The starting design is a 68-residue minibinder against the C-terminal domain-containing protein of the heat-inducible transcription repressor HrcA, from Gammaproteobacteria. Every structure and binding effect here is computed, not measured.

Target: MNRVIQEAISLARQAFDDRVASENNLMISGEEQLIDIPDLSNNETLRRLLGSFKTKQDLLDLLERSLGIEGIKIFIGEESGYKAFADCSVVTAPFCREGERVGTLGVVGPTRMDYEGIIPIVDITARLLSNALSS

Starting design: NSGDTYMMPILVKDPNGIDFYLVASARSEKLIYRVKEILRELFEENGLTEEFEEGEKLFEEYMKEKRQ

The predicted pose of the binder on its target:
């Protein structure tokens, strides 16, 4: 793992632990699907998903919907509203320019991905983008 | 822009974990290109240039399809 990404993960895990304790900015949709759906560990589904223009449009629609939501949002399986992501989870966070939300950072991975590791990555990367866009 | 959201996917391989795609969207073409360059610097400083270039290929594919 690279030094800067390792530093970002370390900082994000510390920030995530603090934010989980306060949790008013965390929204989870589809948590019950983790119980009903077996772990999908192969990445071929992810590569196929992002090779399709239709799937890219669906992902963009999801990211755009998330822009209106403050904080981190987690879509598990079909809770995203798209069959194409039935075996995936999407974790999103908005990023800002001068206090205005102007975009969304997301992670797409298998439903059983390491949410505790992924949430801080999304959070800290969105914060880095916001700082860079506002400086 | 035309009111569309722009996307840039980047594959992140984690040898100690599960691979995933990092994606970004922004409300204008100017913003997403700015985001792309910020992420390029992050990935290049971490020795992930090839991963970023793979994502850049997918981004350009999407932009070409979107403009058609």
């Amino acid at each position: 793992m690279n030094r800067v990404i390792q530093e970002a993960i370390s900082l994000a895990r510390q920030a995530f632990d603090d934010r989980v304790a306060s949790e008013n900015n965390l929204m989870i949709s589809g948590e019950e699907q983790l119980i009903d759906i077996p772990d999908l560990s192969n990445n071929e589904t992810l590569r196929r998903l992002l090779g399709s223009f239709k799937t890219k449009q669906d992902l963009l629609d999801l990211l755009e919907r998330s822009l209106g939501i403050e904080g981190i949002k987690i879509f598990i399986g079909e809770e995203s509203g798209y069959k194409a992501f039935a075996d995936c989870s999407v974790v999103t966070a908005p990023f800002c320019r001068e206090g205005e939300r102007v975009g969304t950072l997301g992670v797409v991975g298998p439903t059983r991905m390491d949410y505790e590791g992924i949430i801080p990555i999304v959070d800290i990367t969105a914060r880095l983008l916001s700082n860079a866009l506002s400086s | 822009n035309s009111g569309d959201t722009y996307m840039m996917p980047i594959l992140v391989k984690d040898p100690n974990g599960i691979d995933f795609y990092l994606v970004a969207s922004a409300r204008s073409e100017k913003l997403i290109y700015r985001v792309k360059e910020i992420l390029r610097e992050l990935f290049e400083e971490n020795g992930l240039t090839e991963e970023f270039e793979e994502g850049e290929k997918l981004f350009e594919e999407y932009m070409k399809e979107k403009r058609q």

The binder's second strand pairs with a target strand: binder Tyr21, Val23 and Ser25 make backbone hydrogen bonds to target Val108, Gly106 and Thr104. The binder's first helix covers target Phe95, Leu129 and Leu133, and its second lies against target Phe53, Lys56 and Leu60.

## Mutant 1: positions 27 and 58

In this binder, swapping Arg27 to Gly and Leu58 to Phe does not appreciably alter predicted binding. Loop residue 27 gives up its packing on target Leu67 and its backbone bond to target Val102, while Phe58, in the second helix, settles against target Leu50 and Lys56. Loss and gain may cancel, and neither swap is kept.

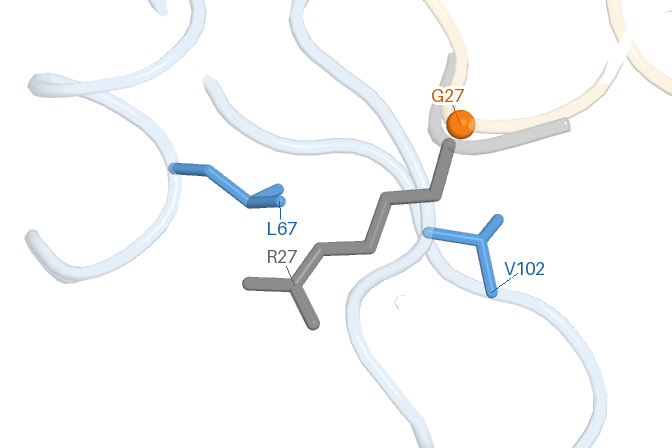
Arg27 to Gly near target Leu67 and Val102, with the old side chain gray, the new one orange and target residues blue. Each close-up shows one of several predicted models, with close polar atoms joined by dashes; the description keeps to bonds found in a majority of the models.

## Mutant 2: positions 45 and 46

The computed read on Glu45 to Trp with Asn46 to Phe: probably no real difference. Both sit in the first helix. Position 45 has no stable target contact either way, and position 46 goes from grazing target Val4 to grazing target Ile9. The new rings apparently bury little, and the starting design stays.

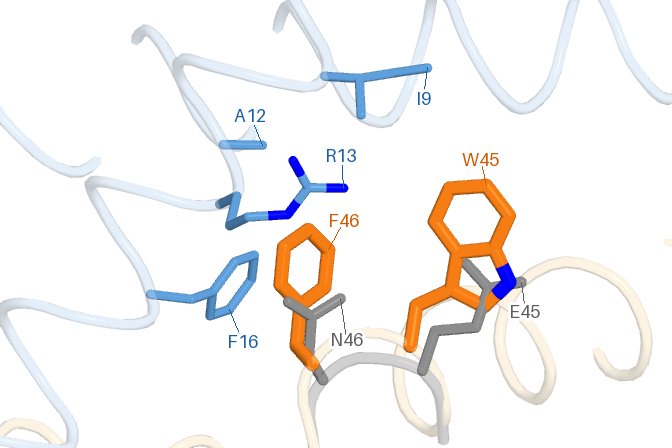
Asn46 to Phe and Glu45 to Trp near target Ile9, Arg13 and Phe16, with the old binder laid onto the new pose.

## Mutant 3: positions 22 and 25

Against the best design so far, the mutant with Leu22 to Ala and Ser25 to Val loses on predicted affinity. Both are on the pairing strand. Val25 keeps its backbone bond and adds target Leu60, but Ala22 loses the leucine's contact with target Leu105. That missing hydrophobic bulk may be the cost, though neither swap is tested alone.

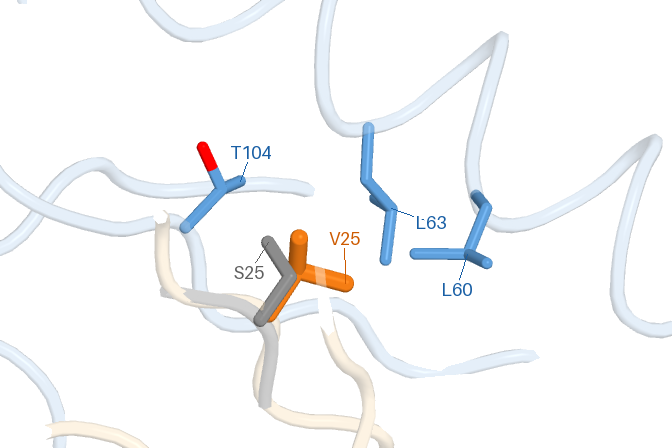
Ser25 to Val beside target Leu60, Leu63 and Thr104.

## Mutant 4: positions 22 and 23

Computed against the best design so far, Leu22 to Asp with Val23 to Ala is strongly negative for binding. The original side chains touch target Leu105 on one face of the sheet and target Leu59 and Leu63 on the other. The mutant cannot be placed reliably, plausibly because one face gains a buried charge while the other loses packing.

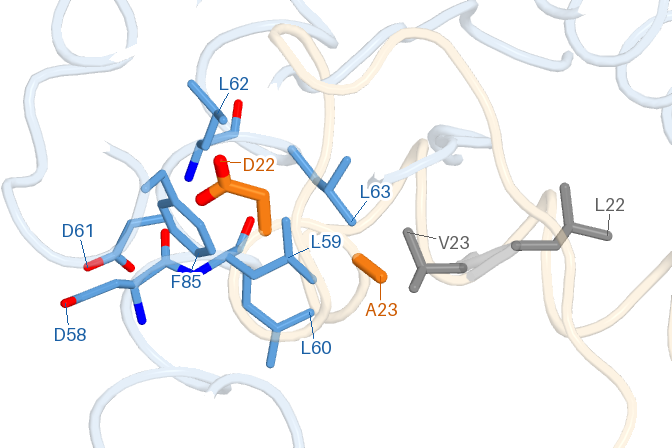
Val23 to Ala and Leu22 to Asp, laid onto the earlier design's pose, near target Leu59, Leu63 and Phe85.

## Mutant 5: positions 23 and 34

The expected effect of Val23 to Arg with Arg34 to Lys is much weaker binding. No dependable bound structure emerges. Arg34, in the first helix, donates a hydrogen bond to the backbone of target Ala132, and lysine at least preserves its charge. The likelier culprit is Arg23, a long charged residue where valine nestles between target Leu59 and Leu63.

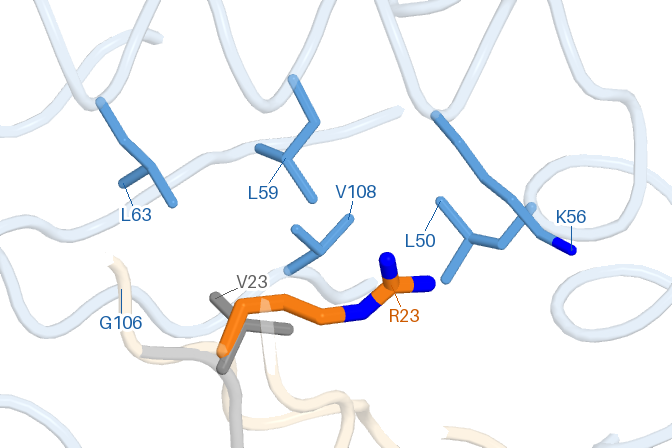
Val23 to Arg among target Leu59, Leu63 and Gly106.

## Mutant 6: positions 27 and 48

For Arg27 to Tyr with Leu48 to Phe, the predicted verdict is neutral. Tyr27 keeps the backbone bond to target Val102 and leans on that residue instead of target Leu67. Phe48, in the second helix, loses the leucine's contact with target Ile5. Both positions seem tolerant, and neither swap is carried forward.

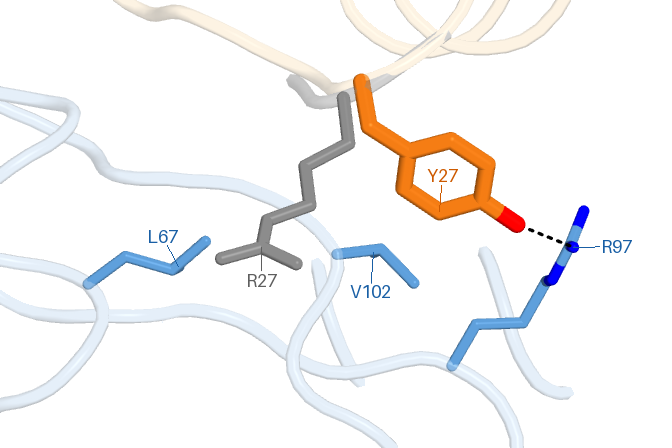
Arg27 to Tyr near target Leu67, Arg97 and Val102.

## Mutant 7: positions 21 and 39

In this binder, Tyr21 to Trp with Leu39 to Ile leaves modelled binding about the same. Trp21 retains the strand pairing and target Leu46 and Leu50, adding contact with target Arg47 and a hydrogen bond to the target Leu46 backbone. The binder shifts, and Ile39 in the first helix only brushes target Leu129, where leucine sits snugly. These effects may offset each other, and the starting design stays.

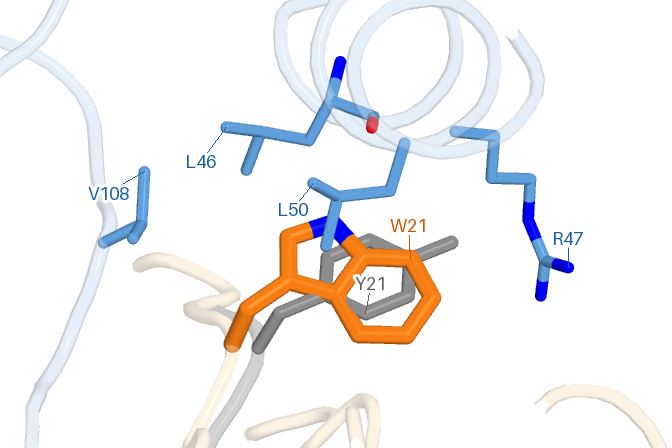
Tyr21 to Trp beside target Leu46, Arg47, Leu50 and Val108.

## Mutant 8: positions 21 and 26

The computed read on Tyr21 to Asn with Ala26 to Asn: probably a large loss in affinity. Asn21 adds hydrogen bonds to the target backbone but no longer reaches target Leu50. The binder moves, and its Ile18 leaves target Pro110. Strand position 26 makes only glancing contact either way. Polar bonds seem a poor substitute for an aromatic ring at position 21.

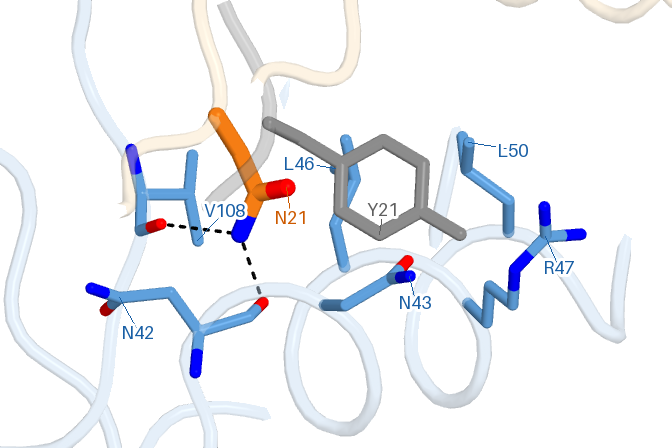
Tyr21 to Asn near target Asn42, Leu46, Leu50 and Val108.

## Mutant 9: positions 15 and 35

Against the best design so far, the mutant with Pro15 to Lys and Val35 to Ile wins on predicted affinity. Loop residue Lys15 reaches target Asp114, whereas proline has no lasting contact. In the first helix, the extra carbon of Ile35 adds target Leu133 to its existing contacts with target Phe95 and Leu129. Either swap could supply the gain, and both are carried forward.

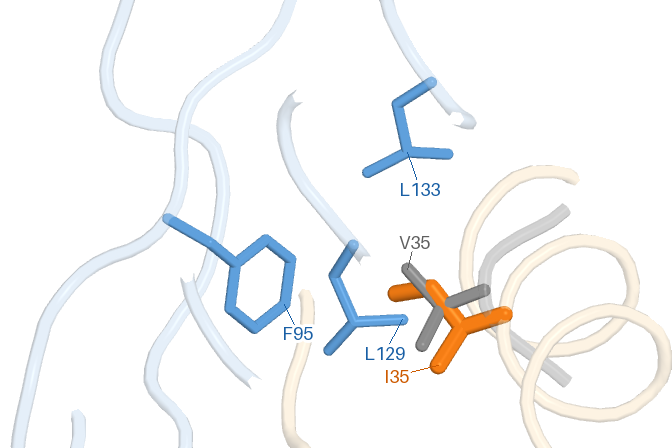
Val35 to Ile against target Phe95, Leu129 and Leu133.

## Mutant 10: positions 2 and 14

Computed against this updated design, Ser2 to Gln with Asp14 to Ile is strongly negative for binding. Loop position 2 loses only a faint touch on target Glu64. Asp14, on the first strand, hydrogen-bonds to the backbone of target Asp114; isoleucine cannot, and rests on target Phe16 instead. Losing that polar anchor is the likelier cause.

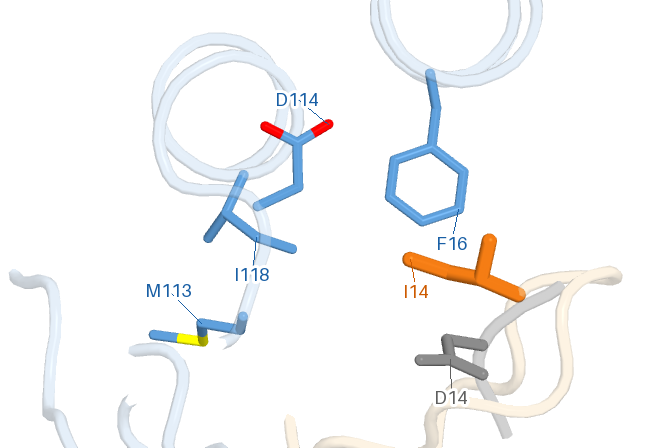
Asp14 to Ile near target Phe16, Met113 and Asp114.

## Mutant 11: positions 14 and 65

The expected effect of Asp14 to Val with Glu65 to Tyr is that binding gets much weaker. Val14 also trades the bond to target Asp114 for contact with target Phe16, and the binder shifts. Tyr65, in the second helix, stays on target Phe53 but forfeits a salt bridge to target Lys56. The repeated loss points toward Asp14, though the salt bridge may matter too.

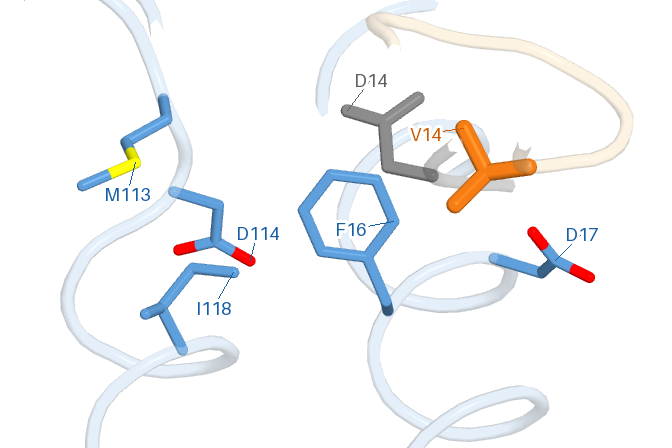
Asp14 to Val near target Phe16, Asp17 and Asp114.

## Mutant 12: positions 2 and 39

For Ser2 to Thr with Leu39 to Lys, the predicted verdict is a large loss. The mutant has no reliable placement on the target. Ser2 is peripheral, while Leu39 lies against target Leu129. Since isoleucine is tolerated at position 39, the trouble is probably a charge entering a hydrophobic patch.

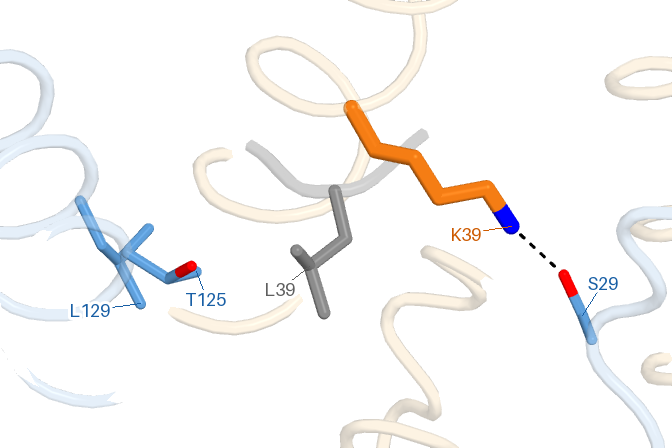
Leu39 to Lys beside target Thr125 and Leu129.

## Mutant 13: positions 20 and 34

In this binder, Phe20 to Ala with Arg34 to Phe sharply reduces predicted binding. On the pairing strand, Phe20 presses against target Val107 and Ile118, whereas alanine merely skims the surface. Phe34 keeps target Leu133 and removes a positive charge near target Arg97, but the binder shifts and its Ile35 and Ile38 lose that leucine. The hole at position 20 probably outweighs any electrostatic relief.

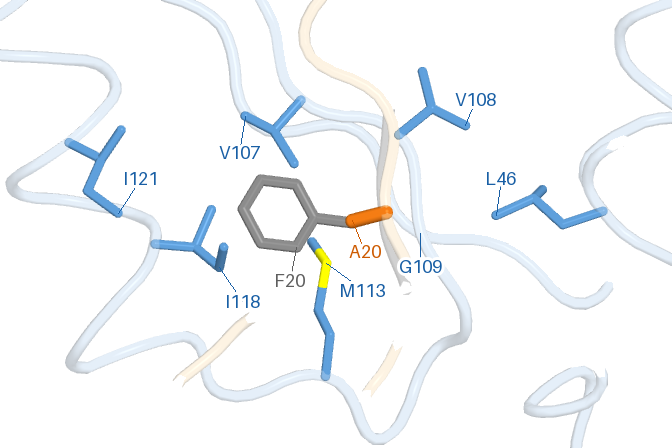
Phe20 to Ala near target Val107, Met113 and Ile118.

## Mutant 14: positions 35 and 66

The computed read on Ile35 to Leu with Lys66 to His: probably a large drop in affinity. Leu35 still meets target Phe95, Leu129 and Leu133, and position 66, in the second helix, loses only a light touch on target Phe53. Binder Ile38 loses target Leu133 and binder Glu65 its salt bridge, but other contacts appear. The contacts do not readily explain a drop this size.

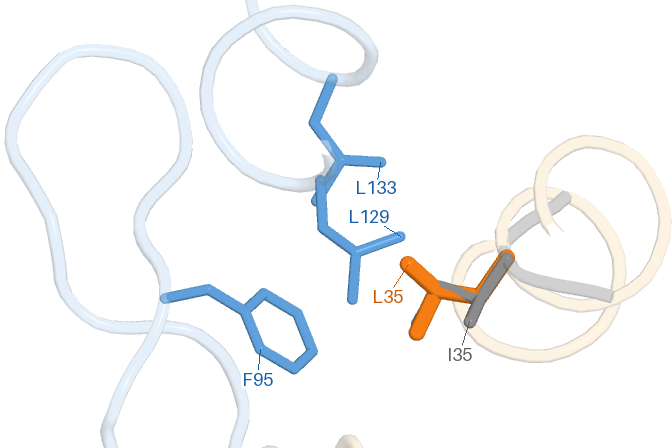
Ile35 to Leu against target Phe95, Leu129 and Leu133.

## Mutant 15: positions 20 and 25

Against the best design so far, the mutant with Phe20 to Tyr and Ser25 to Ala comes out ahead on predicted affinity. Tyr20 keeps target Val107 and Ile118 and extends to target Phe16, Gly109, Pro110 and Met113. Ala25 loses the serine hydroxyl's bond to target Thr104 but keeps the backbone pairing and touches target Leu63. Fuller packing along the strand may explain the gain, and both swaps are kept.

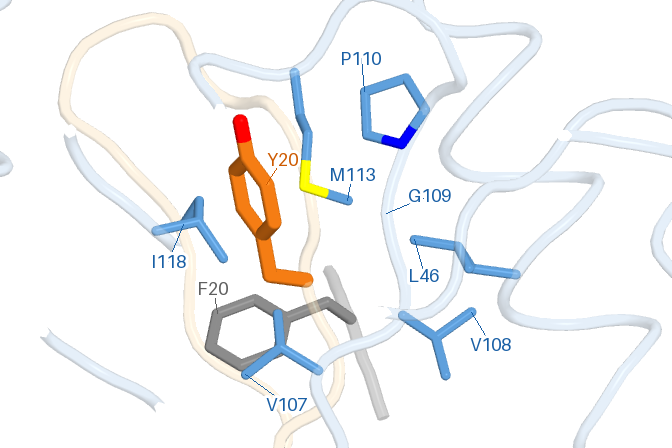
Phe20 to Tyr among target Val107, Pro110, Met113 and Ile118.

## Mutant 16: positions 2 and 62

Computed against that design, Ser2 to Pro with Tyr62 to Phe is positive for binding. Pro2 rests on target Asp61, where serine only grazes target Glu64. In the second helix, Phe62 retains target Phe53 and Leu60 but loses target Lys56 and a hydrogen bond to target Gln57. Proline may steady the terminus, or the plain ring may suit its nonpolar neighbours better. Both swaps are carried forward.

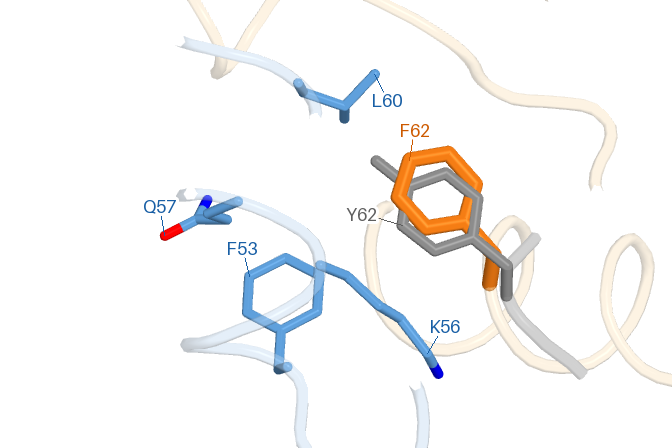
Tyr62 to Phe near target Phe53, Lys56, Gln57 and Leu60.

## Mutant 17: positions 23 and 27

The expected effect of Val23 to Lys with Arg27 to Val is far weaker binding. No convincing complex results. Removing Arg27 costs the salt bridge it now makes with target Glu64, but that position tolerates earlier swaps. As with arginine, a charge at position 23, against target Leu59 and Leu63, is the stronger suspect.

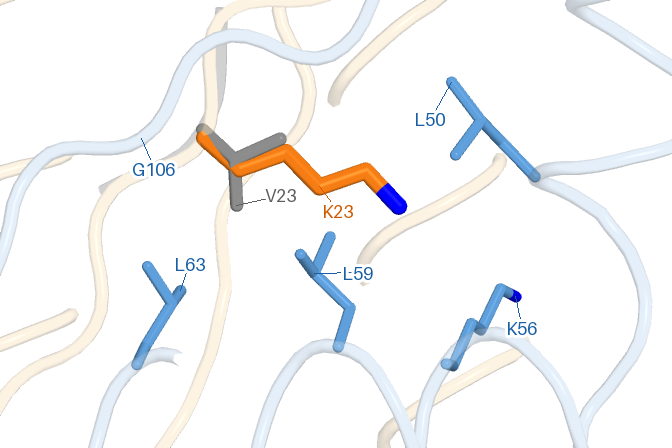
Val23 to Lys among target Leu59, Leu63 and Gly106.

## Mutant 18: positions 13 and 22

For Lys13 to Tyr with Leu22 to Met, the predicted verdict is a heavy loss. On the first strand, Tyr13 removes a like charge near target Arg47 and meets target Val4 and Ile5, while Met22 keeps target Leu105 and Val107. Neither looks harmful locally. Binder Pro2, Pro9 and Gly17 lose contacts as others gain them, so the cause is unclear.

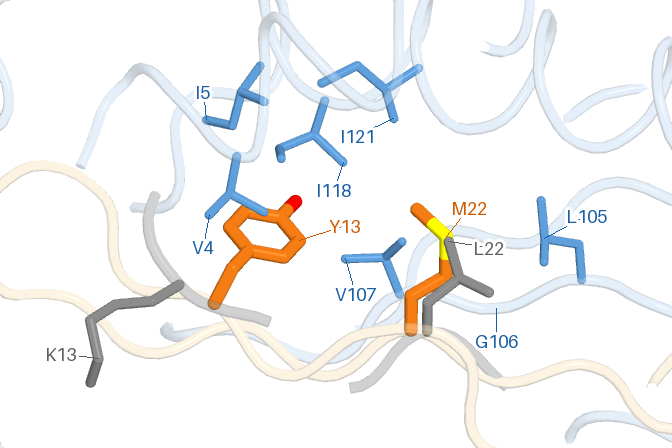
Leu22 to Met and Lys13 to Tyr near target Val4, Ile5, Leu105 and Val107.

## The resulting design

The best design overall is mutant 16, with a confidently modelled interface and far better predicted binding than the start. It carries Ser2 to Pro, Pro15 to Lys, Phe20 to Tyr, Ser25 to Ala, Val35 to Ile and Tyr62 to Phe.

Final design: NPGDTYMMPILVKDKNGIDYYLVAAARSEKLIYRIKEILRELFEENGLTEEFEEGEKLFEEFMKEKRQ

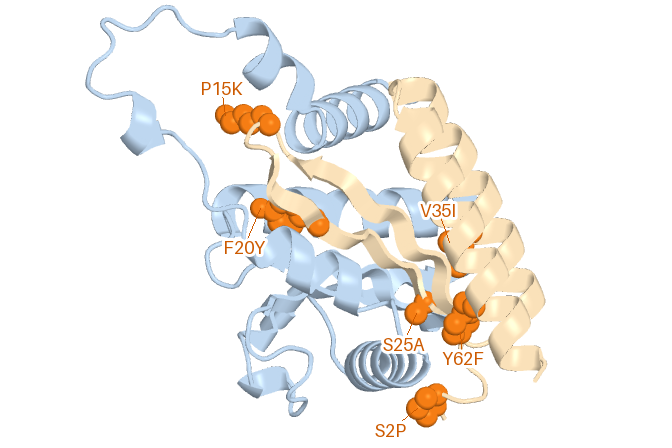
The final complex, with the target pale blue, the binder pale orange and side chains that differ from the start as orange spheres.

## What this target wants

The predictions favor a binder strand paired with target Thr104 to Val108 and well packed on both faces. On the binder, that means aromatic rings at 20 and 21, leucine at 22, valine at 23 and a small residue such as alanine at 25. In the helices, they favor Ile35 and a hydrophobic residue at 39 over target Phe95, Leu129 and Leu133, and Phe62 against target Phe53 and Leu60, with binder Glu65 pairing with target Lys56. Binder positions 27, 45, 46 and 48 appear more forgiving.

Because the swaps come in pairs, each single-position preference is an inference. The predictions disfavor charges at binder positions 22, 23 and 39, and smaller side chains at 20 through 23. They also disfavor hydrophobic replacements for binder Asp14, although its bond to target Asp114 is not among the final contacts. Even conservative swaps, such as Ile35 to Leu or Leu22 to Met, call for caution, since both appear in mutants with large predicted losses.